User: The target is a TIGR04388 family protein from Leptospira.

Target sequence: MISASGAKSELEKFANPKSVHYQGDVQNEQEAKDAAKNGWANALYECTKSIEPPSQSALAAKAAFLAAVGNNAMSIPIFQAACNAFATTLGNGMTGHVATPPPTPFLPSSSSQNYDSFLTQISQQLGDWFSTGLAAVPPSAPEPWA

Starting minibinder: SSEEEERERAERYFAEARRVLRRLDALRKEGKEGSEEYKELKRRKEYLREKLFDIFEDFPQLAFELMFKHISSPPL

A model of the two together, with the target as the first chain:
């Protein structure tokens, strides 16, 4: 199943220093860029590692995200392209299915003034985004990823 | 403080924090981790991080925006 809570747990590790799970203290700009890149890659992976239909490519999808970001600054267009690379790779690993990744770019937002609620909403939006992917065993009708 | 005032403060703190990180890295590469400049910059980094996260507790959307705008982890 798609796990918004798995995504949230990973986001808290690098985005919330007040969390008991916080693991970040970066020493230079490269580490700060790597923390954001790896943190999002981990959130995407934990969100989808138990997805239905099962994918044999969840780790490869994480690698595809990291490669799509590369050494570039993770601007919004690069982030969206990296999320698309993740989802495409994940869908390709759904053996026995014809998969279509989510049709729109992922761009989360929240107006919450509470940090815990903010990360909950962002993580739920990530999970909802993945649920717009489709998978079919032909000739059956496509069904949402779950 | 208004969200716009806090945004401007966060931008200034973030820009200074990135400059501090660059200088700390340069000093490490020169073998000057024991210097008084390095020690003072380490303290300044911790101060800036604390101030940024105080702002982010009330305005977490700023953490998100700054991450994409300045292309680095919000906590630094």
């Amino acid at each position: 199943m798609i796990s918004a809570s798995g995504a949230k747990s990973e986001l808290e590790k690098f985005a919330n220093p007040k969390s008991v799970h916080y693991q970040g203290d970066v020493q230079n700009e490269q580490e700060a860029k790597d923390a954001a890149k790896n943190g999002w890659a981990n959130a995407l992976y934990e969100c989808t590692k138990s997805i239905e239909p099962p994918s044999q490519s969840a780790l490869a999808a994480k690698a595809a995200f990291l490669a799509a970001v590369g050494n570039n600054a993770m601007s919004i267009p690069i982030f969206q392209a990296a999320c698309n690379a993740f989802a495409t790779t994940l869908g390709n690993g759904m053996t026995g299915h014809v998969a279509t990744p989510p049709p729109t770019p992922f761009l989360p937002s929240s107006s919450s003034q509470n940090y815990d609620s903010f990360l909950t909403q962002i993580s739920q939006q990530l999970g909802d985004w993945f649920s717009t992917g489709l998978a079919a065993v032909p000739p059956s009708a496509p069904e949402p990823w779950a | 403080s208004s969200e716009e005032e806090e945004r401007e403060r966060a931008e200034r703190y973030f820009a200074e924090a990135r400059r501090v990180l660059r200088r700390l890295d340069a000093l490490r590469k020169e073998g000057k981790e024991g210097s008084e400049e390095y020690k003072e910059l380490k303290r300044r980094k911790e101060y800036l991080r604390e101030k940024l996260f105080d702002i982010f507790e009330d305005f977490p959307q700023l953490a998100f925006e700054l991450m994409f705008k300045h292309i680095s982890s919000p906590p630094l």

Expert: All structures and binding effects discussed here are computed, and none has been measured.

User: What happens if the binder gets R22P and F56Y?

Expert: The pair is predicted to be deleterious. Binder Arg22, in helix 1, forms a salt bridge with target Glu29, while Phe56, in helix 2, only grazes target Tyr115. The variant's pose is uncertain, but proline removes the charge and probably disturbs the helix.

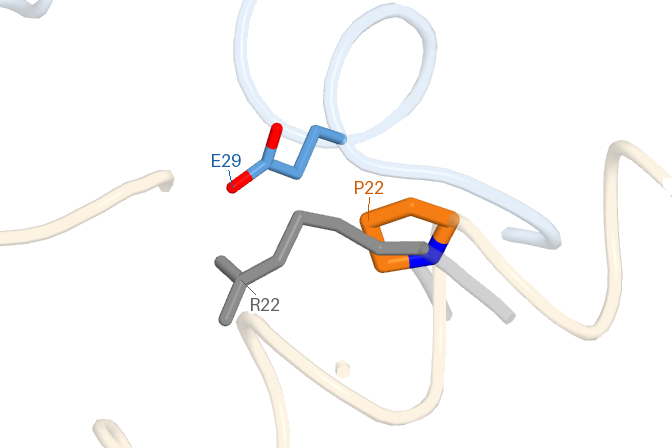
R22P beside target Glu29, with the old side chain gray, the new one orange and target residues blue. Throughout, dashed lines are the polar contacts of just the one model drawn; the description keeps to bonds found in a majority of the models.

User: How about L21T with P60W?

Expert: This variant is predicted to bind much more weakly. Binder Leu21 rests against target Asn28, and Pro60, in helix 3, against target Gln113, Tyr115 and Phe118. No reliable pose emerges. Tryptophan may be too bulky for proline's place, and threonine suits a helix less well than leucine.

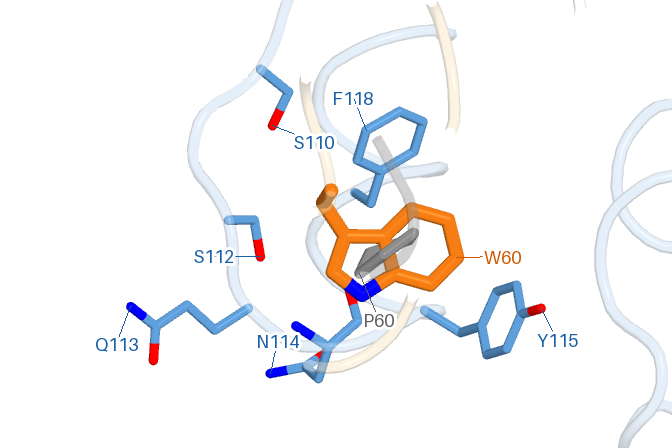
P60W near target Gln113, Tyr115 and Phe118.

User: And smaller side chains, with F56V and P60S?

Expert: Weaker binding is predicted. Both binder positions originally lie by target Tyr115, and the variant cannot be placed with confidence. Valine and serine plausibly offer that aromatic ring too little nonpolar surface.

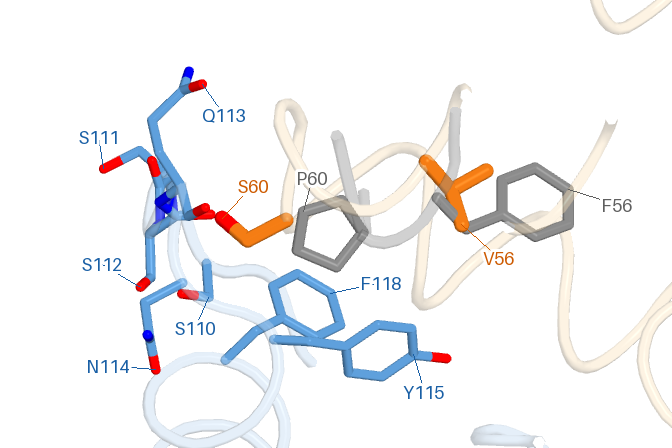
P60S and F56V near target Tyr115 and Phe118, with the variant laid onto the baseline pose.

User: What do P60G and M67Y do?

Expert: They are predicted to be deleterious together. Binder Met67, in helix 3, lies against target Ala36 and Trp40. With the new pose unresolved, I can only infer that a rigid tyrosine fits there less easily, or that glycine gives up Pro60's packing and stiffness.

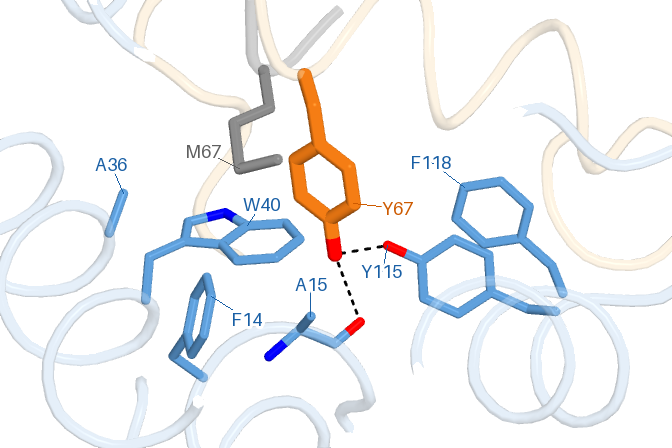
M67Y near target Ala36 and Trp40.

User: What about D25Q and P60F?

Expert: The variant is predicted to bind more weakly. The binder's Asp25, in helix 1, originally touches target Asn28, and the new contacts are uncertain. Larger and smaller replacements for Pro60 have now both fared poorly, suggesting that its compact ring suits the site, though each came with another mutation.

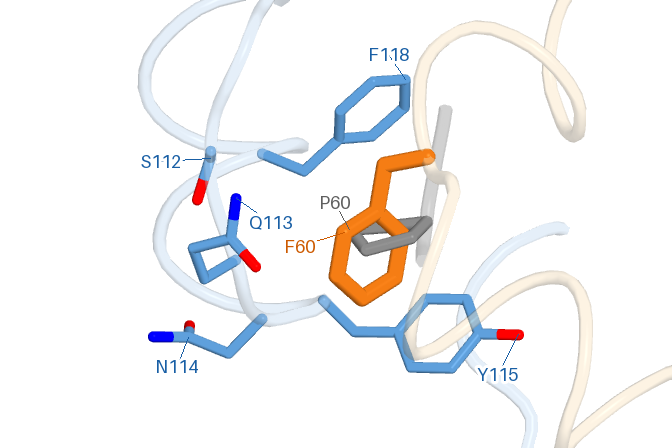
P60F near target Gln113, Tyr115 and Phe118.

User: How does R22L with S73E fare?

Expert: It is predicted to be strongly deleterious, and its pose is unreliable. Leucine cannot keep binder Arg22's salt bridge to target Glu29. Ser73, in the binder's tail, sits against target Ala32 with a backbone-to-backbone hydrogen bond, and a long, charged glutamate may disrupt that close approach.

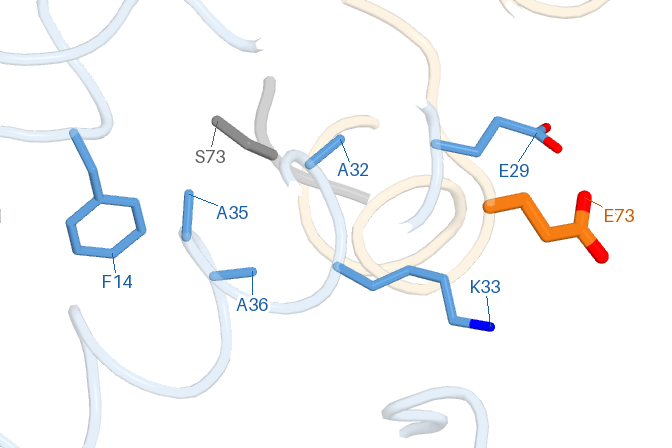
S73E near target Ala32 and Lys33, with the variant laid onto the baseline pose.

User: What if D25R is paired with F53W?

Expert: The prediction is weaker binding. Binder Phe53, in helix 2, lies against target Pro17, a common pairing of aromatic ring and proline. Tryptophan may overfill that spot, or arginine may sit poorly by target Asn28, but there is no dependable pose to tell.

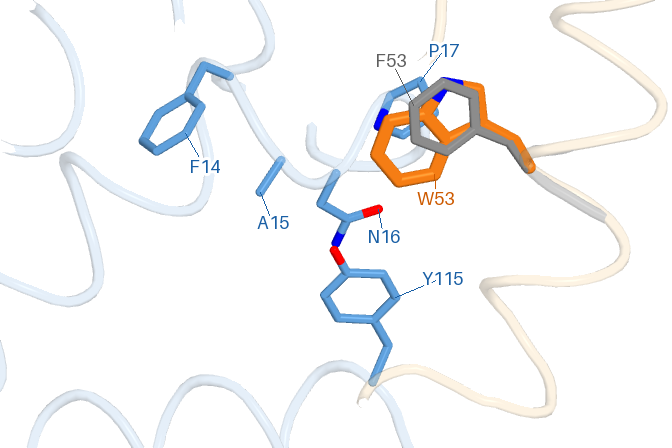
F53W near target Pro17 and Tyr115, with the variant laid onto the baseline pose.

User: And F53Y with F64L?

Expert: These are predicted to be deleterious. Binder Phe64, in helix 3, fills a hydrophobic patch of target Trp40, Pro108, Phe118 and Ile122. Leucine probably covers it less fully, while Tyr53 adds a hydroxyl where phenylalanine meets target Pro17. The variant's placement is uncertain.

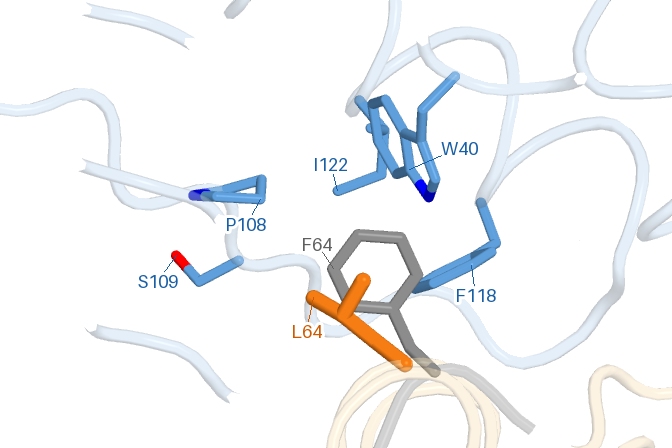
F64L near target Trp40, Pro108, Phe118 and Ile122.

User: What comes of Q61H and P75N?

Expert: This pair is predicted to be beneficial and becomes the baseline. Binder His61, in helix 3, touches target Phe118 as glutamine did. In the tail, Pro75 lay against target Phe14 and Tyr22, whereas Asn75 hydrogen-bonds to the backbone of target Phe14 and Ala15, bonds to Tyr22 through its own backbone, and touches Pro17.

Binder Lys42 loses its hydrogen bond to target Gln27. The new polar contacts plausibly outweigh that, although neither mutation is tested alone.

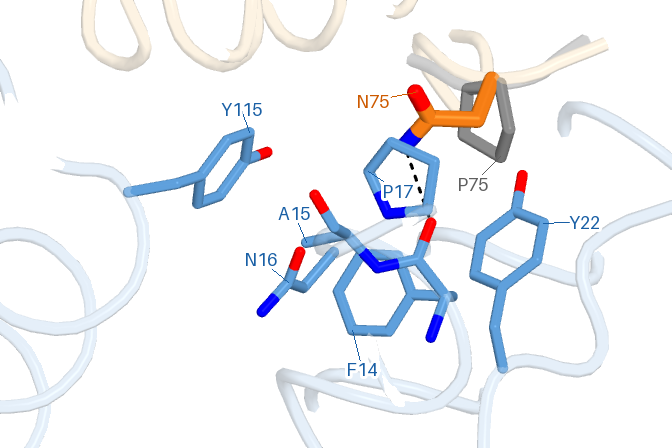
P75N near target Phe14, Ala15, Pro17 and Tyr22.

User: From that baseline, what do E57V and F64I do?

Expert: The variant is predicted to bind more weakly. Binder Ile64 keeps target Phe118 and Ile122 and picks up Ser109, but loses Trp40 and Leu119. Binder Pro60 also leaves target Tyr115, and Met67 leaves Ala36, suggesting that helix 3 seats less well without the ring. Position 57, in helix 2, has only glancing contacts either way.

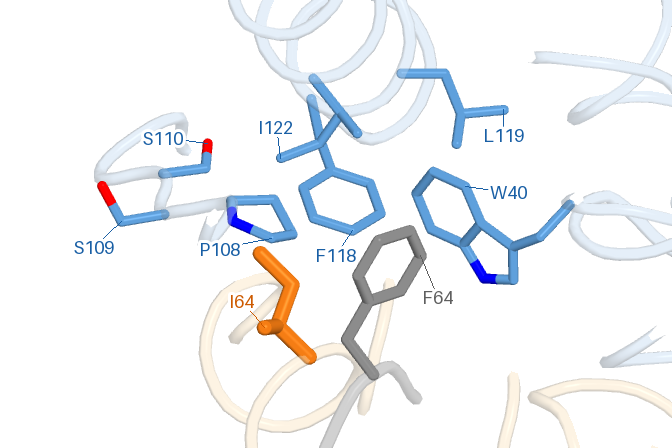
F64I near target Trp40, Phe118, Leu119 and Ile122.

User: How about K42L and H61V?

Expert: They are predicted to be deleterious. Binder position 42, in helix 2, loses its faint contact with target Gln27, and Val61 only skims target Phe118, where histidine rested. Binder Arg18 also loses its salt bridge to target Glu29. Valine may be too short, and it is a poor helix former.

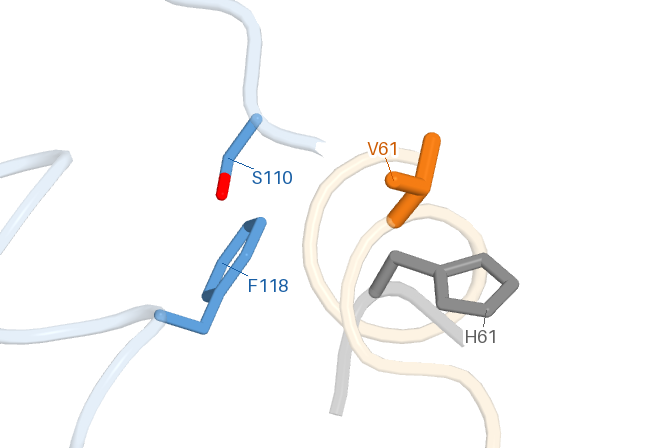
H61V near target Ser110 and Phe118.

User: What is the effect of D58H with F68L?

Expert: Binding is predicted to weaken. Binder Phe68, in helix 3, spans target Met74, Ile76 and Phe79, but leucine reaches only Phe79. Neighboring Phe64 also loses target Leu119 and Ile122. Binder position 58 just brushes target Gln113 before and after, so reduced hydrophobic coverage is the likelier cause.

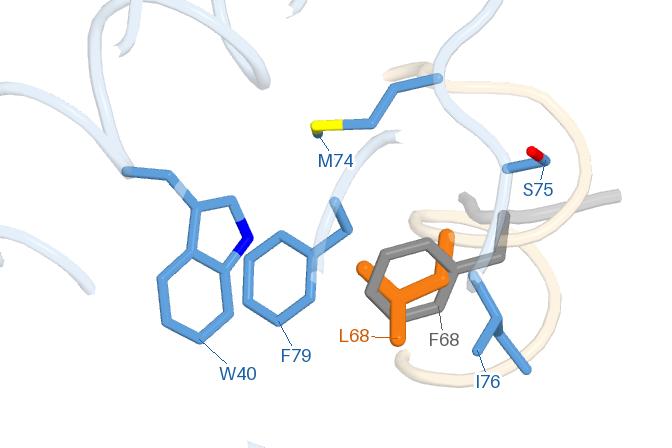
F68L near target Met74, Ile76 and Phe79.

User: And D25S with A63G?

Expert: The variant is predicted to bind far more weakly. Binder Ser25 loses aspartate's contact with target Asn28, and Gly63, in helix 3, loses alanine's light touch on target Tyr115. Farther along, binder Ile71 leaves target Ala73 and Met74, and Ser73 loses its backbone bond to Ala32. Glycine may loosen the helix and the tail beyond it.

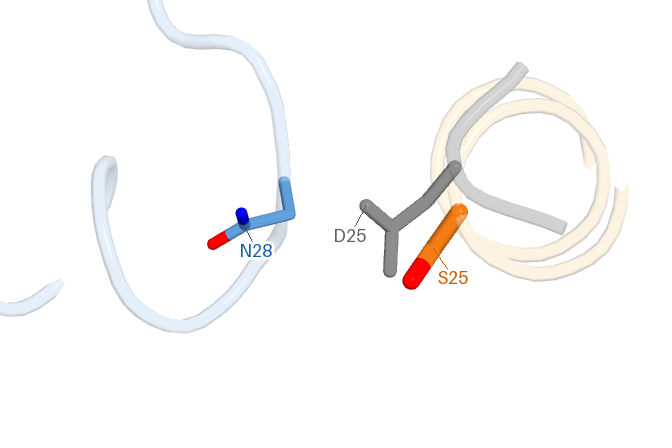
D25S beside target Asn28.

User: What happens with L21M and R28S?

Expert: A strongly deleterious effect is predicted. In the baseline, binder Leu21 lies against target Gln27 and Asn28, and Arg28 hydrogen-bonds to the Gln27 backbone. The new pose is unclear, but serine is probably too short for that bond, and flexible methionine may hold the loop less firmly.

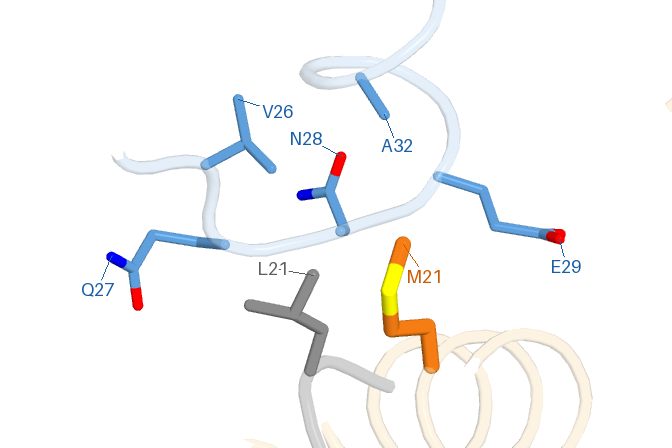
L21M near target Gln27, Asn28 and Glu29.

User: What about R49H and F68Y?

Expert: This variant is predicted to bind more weakly. Binder Tyr68 keeps target Ile76 and Phe79 but loses Met74, so a hydroxyl may be unwelcome on this nonpolar patch. In helix 2, His49 lacks arginine's faint contacts with target Gly24 and Asp25. Binder Asn75 also loses its hydrogen bonds to target Ala15 and Tyr22.

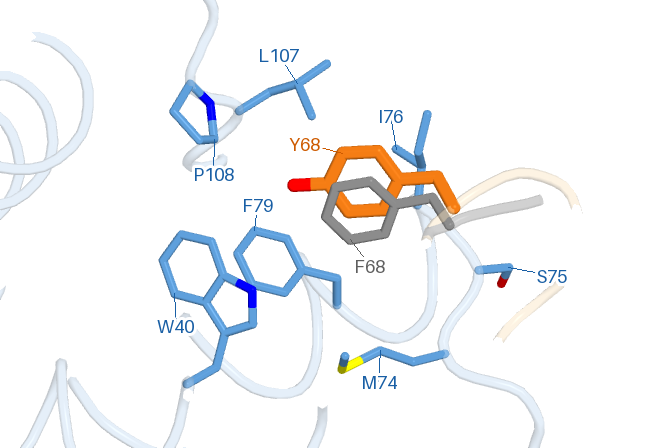
F68Y near target Met74, Ile76 and Phe79.

User: How does F64L do alongside L76N?

Expert: The combination is predicted to be strongly deleterious, with no trustworthy pose. Leucine again removes the binder's ring from target Trp40 and Phe118. The binder's terminal Leu76 only brushes target residues such as Val26 and Ala32, so its contacts do little to explain the size of the drop.

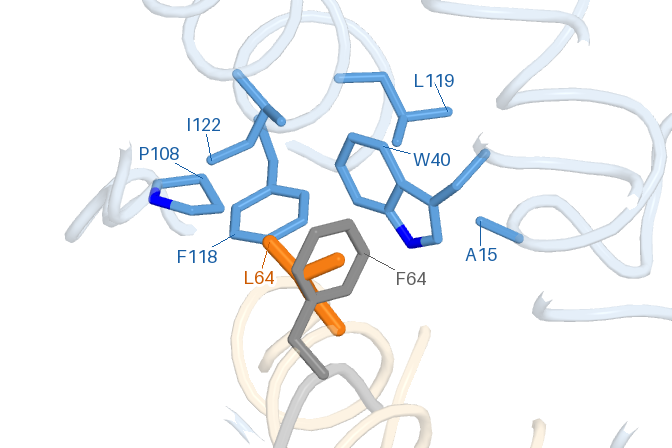
F64L near target Trp40, Phe118, Leu119 and Ile122.

User: And D25W with F64K?

Expert: Much weaker binding is predicted. Lysine would bring a charge into the hydrophobic patch that binder Phe64 occupies, likely at a high cost, and tryptophan may crowd target Asn28. Both are inferences, since the variant has no well-defined pose.

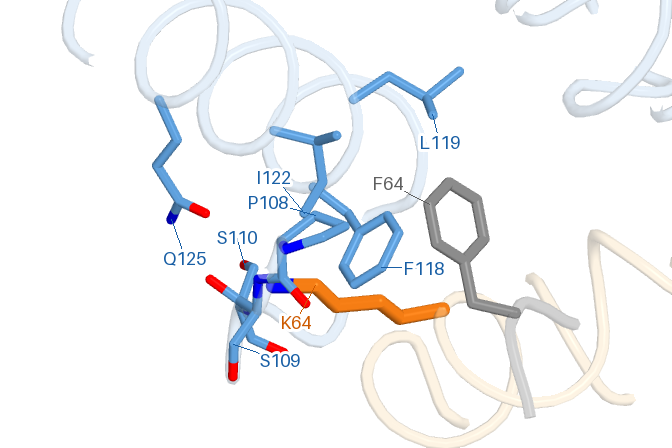
F64K near target Phe118, Leu119 and Ile122, with the variant laid onto the baseline pose.

User: What do A63S and N75L do?

Expert: The variant is predicted to bind more tightly and becomes the baseline. Where alanine scarcely reached target Tyr115, binder Ser63 packs against it and forms a hydrogen bond. Binder Pro60 gains target Ser112 and Asn114, and Leu21 gains Glu29.

Binder Leu75 gives up asparagine's hydrogen bonds and instead rests on target Ala15, Asn16 and Pro17. Serine's hydroxyl is a plausible source of the gain, but the two effects cannot be separated.

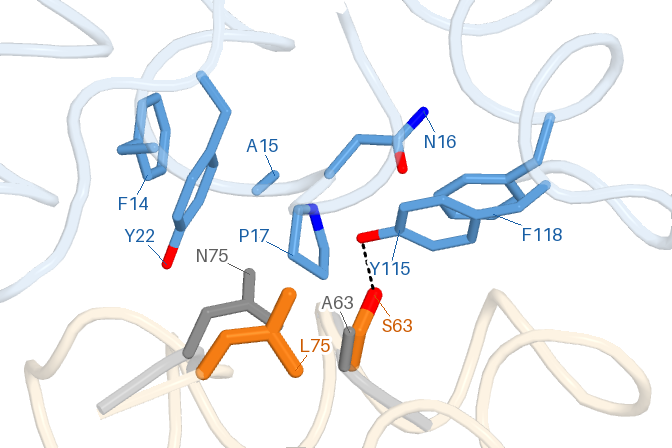
N75L and A63S near target Ala15, Pro17 and Tyr115.

User: What about I71G with L75N?

Expert: This is predicted to be strongly beneficial, and both mutations are kept. Binder Asn75 regains its hydrogen bonds to the backbone of target Phe14 and Ala15, now with Ser63 in place. Gly71, in the tail, only skims target Lys33, Ala73 and Met74, where isoleucine packed.

Binder Lys45 loses its bonds to target Asp25 and Val26, and Ser73 loses one to the Phe14 backbone, so contacts alone do not explain so large a gain. Glycine may let the tail settle more comfortably.

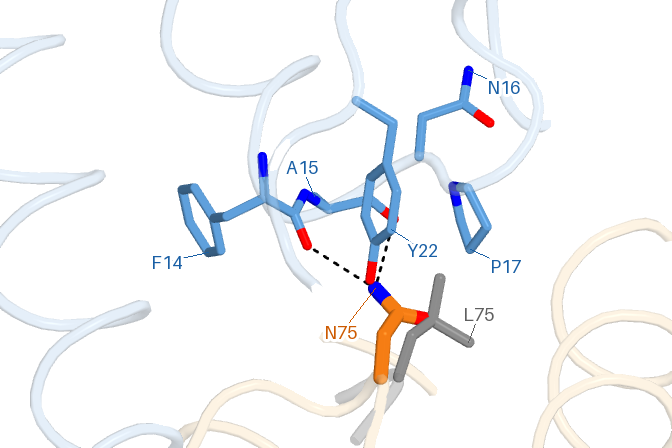
L75N near target Phe14, Ala15 and Pro17.

User: Which design is best overall?

Expert: That latest variant, which carries Q61H, A63S, I71G and P75N. It is predicted to bind much more tightly than the starting design, with a confidently modelled interface.

Its sequence: SSEEEERERAERYFAEARRVLRRLDALRKEGKEGSEEYKELKRRKEYLREKLFDIFEDFPHLSFELMFKHGSSPNL

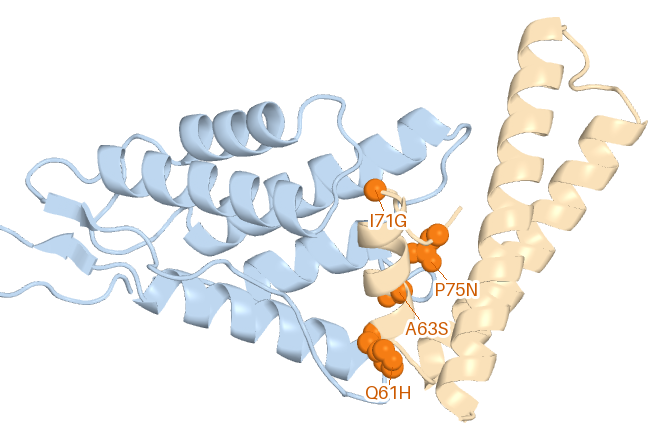
The final complex, with the target pale blue, the binder pale orange and side chains that differ from the start as orange spheres.

User: What does this target want from a binder?

Expert: The predictions favor a hydrophobic core on binder helix 3. That means Phe64 against target Trp40, Phe118 and Ile122, Phe68 against Met74, Ile76 and Phe79, Met67 against Ala36 and Trp40, and compact Pro60 by Tyr115 and Phe118. From helix 2, Phe53 covers target Pro17.

Polar contacts surround this core. Binder Ser63 hydrogen-bonds to target Tyr115, Arg18 and Arg22 pair with Glu29, Arg28 holds Gln27, and Arg49 pairs with the target's Asp25. In the binder's tail, the predictions favor a flexible glycine at 71, a small serine at 73 against target Ala32, and an asparagine at 75 bonding to the target backbone.

They disfavor aliphatic or charged residues at binder position 64, leucine or tyrosine at 68, glycine or proline within the helices at 63 and 22, and the tested replacements of Leu21, Asp25, Phe53 and Pro60. Because every variant changes a pair of residues, these preferences remain inferences for any single position.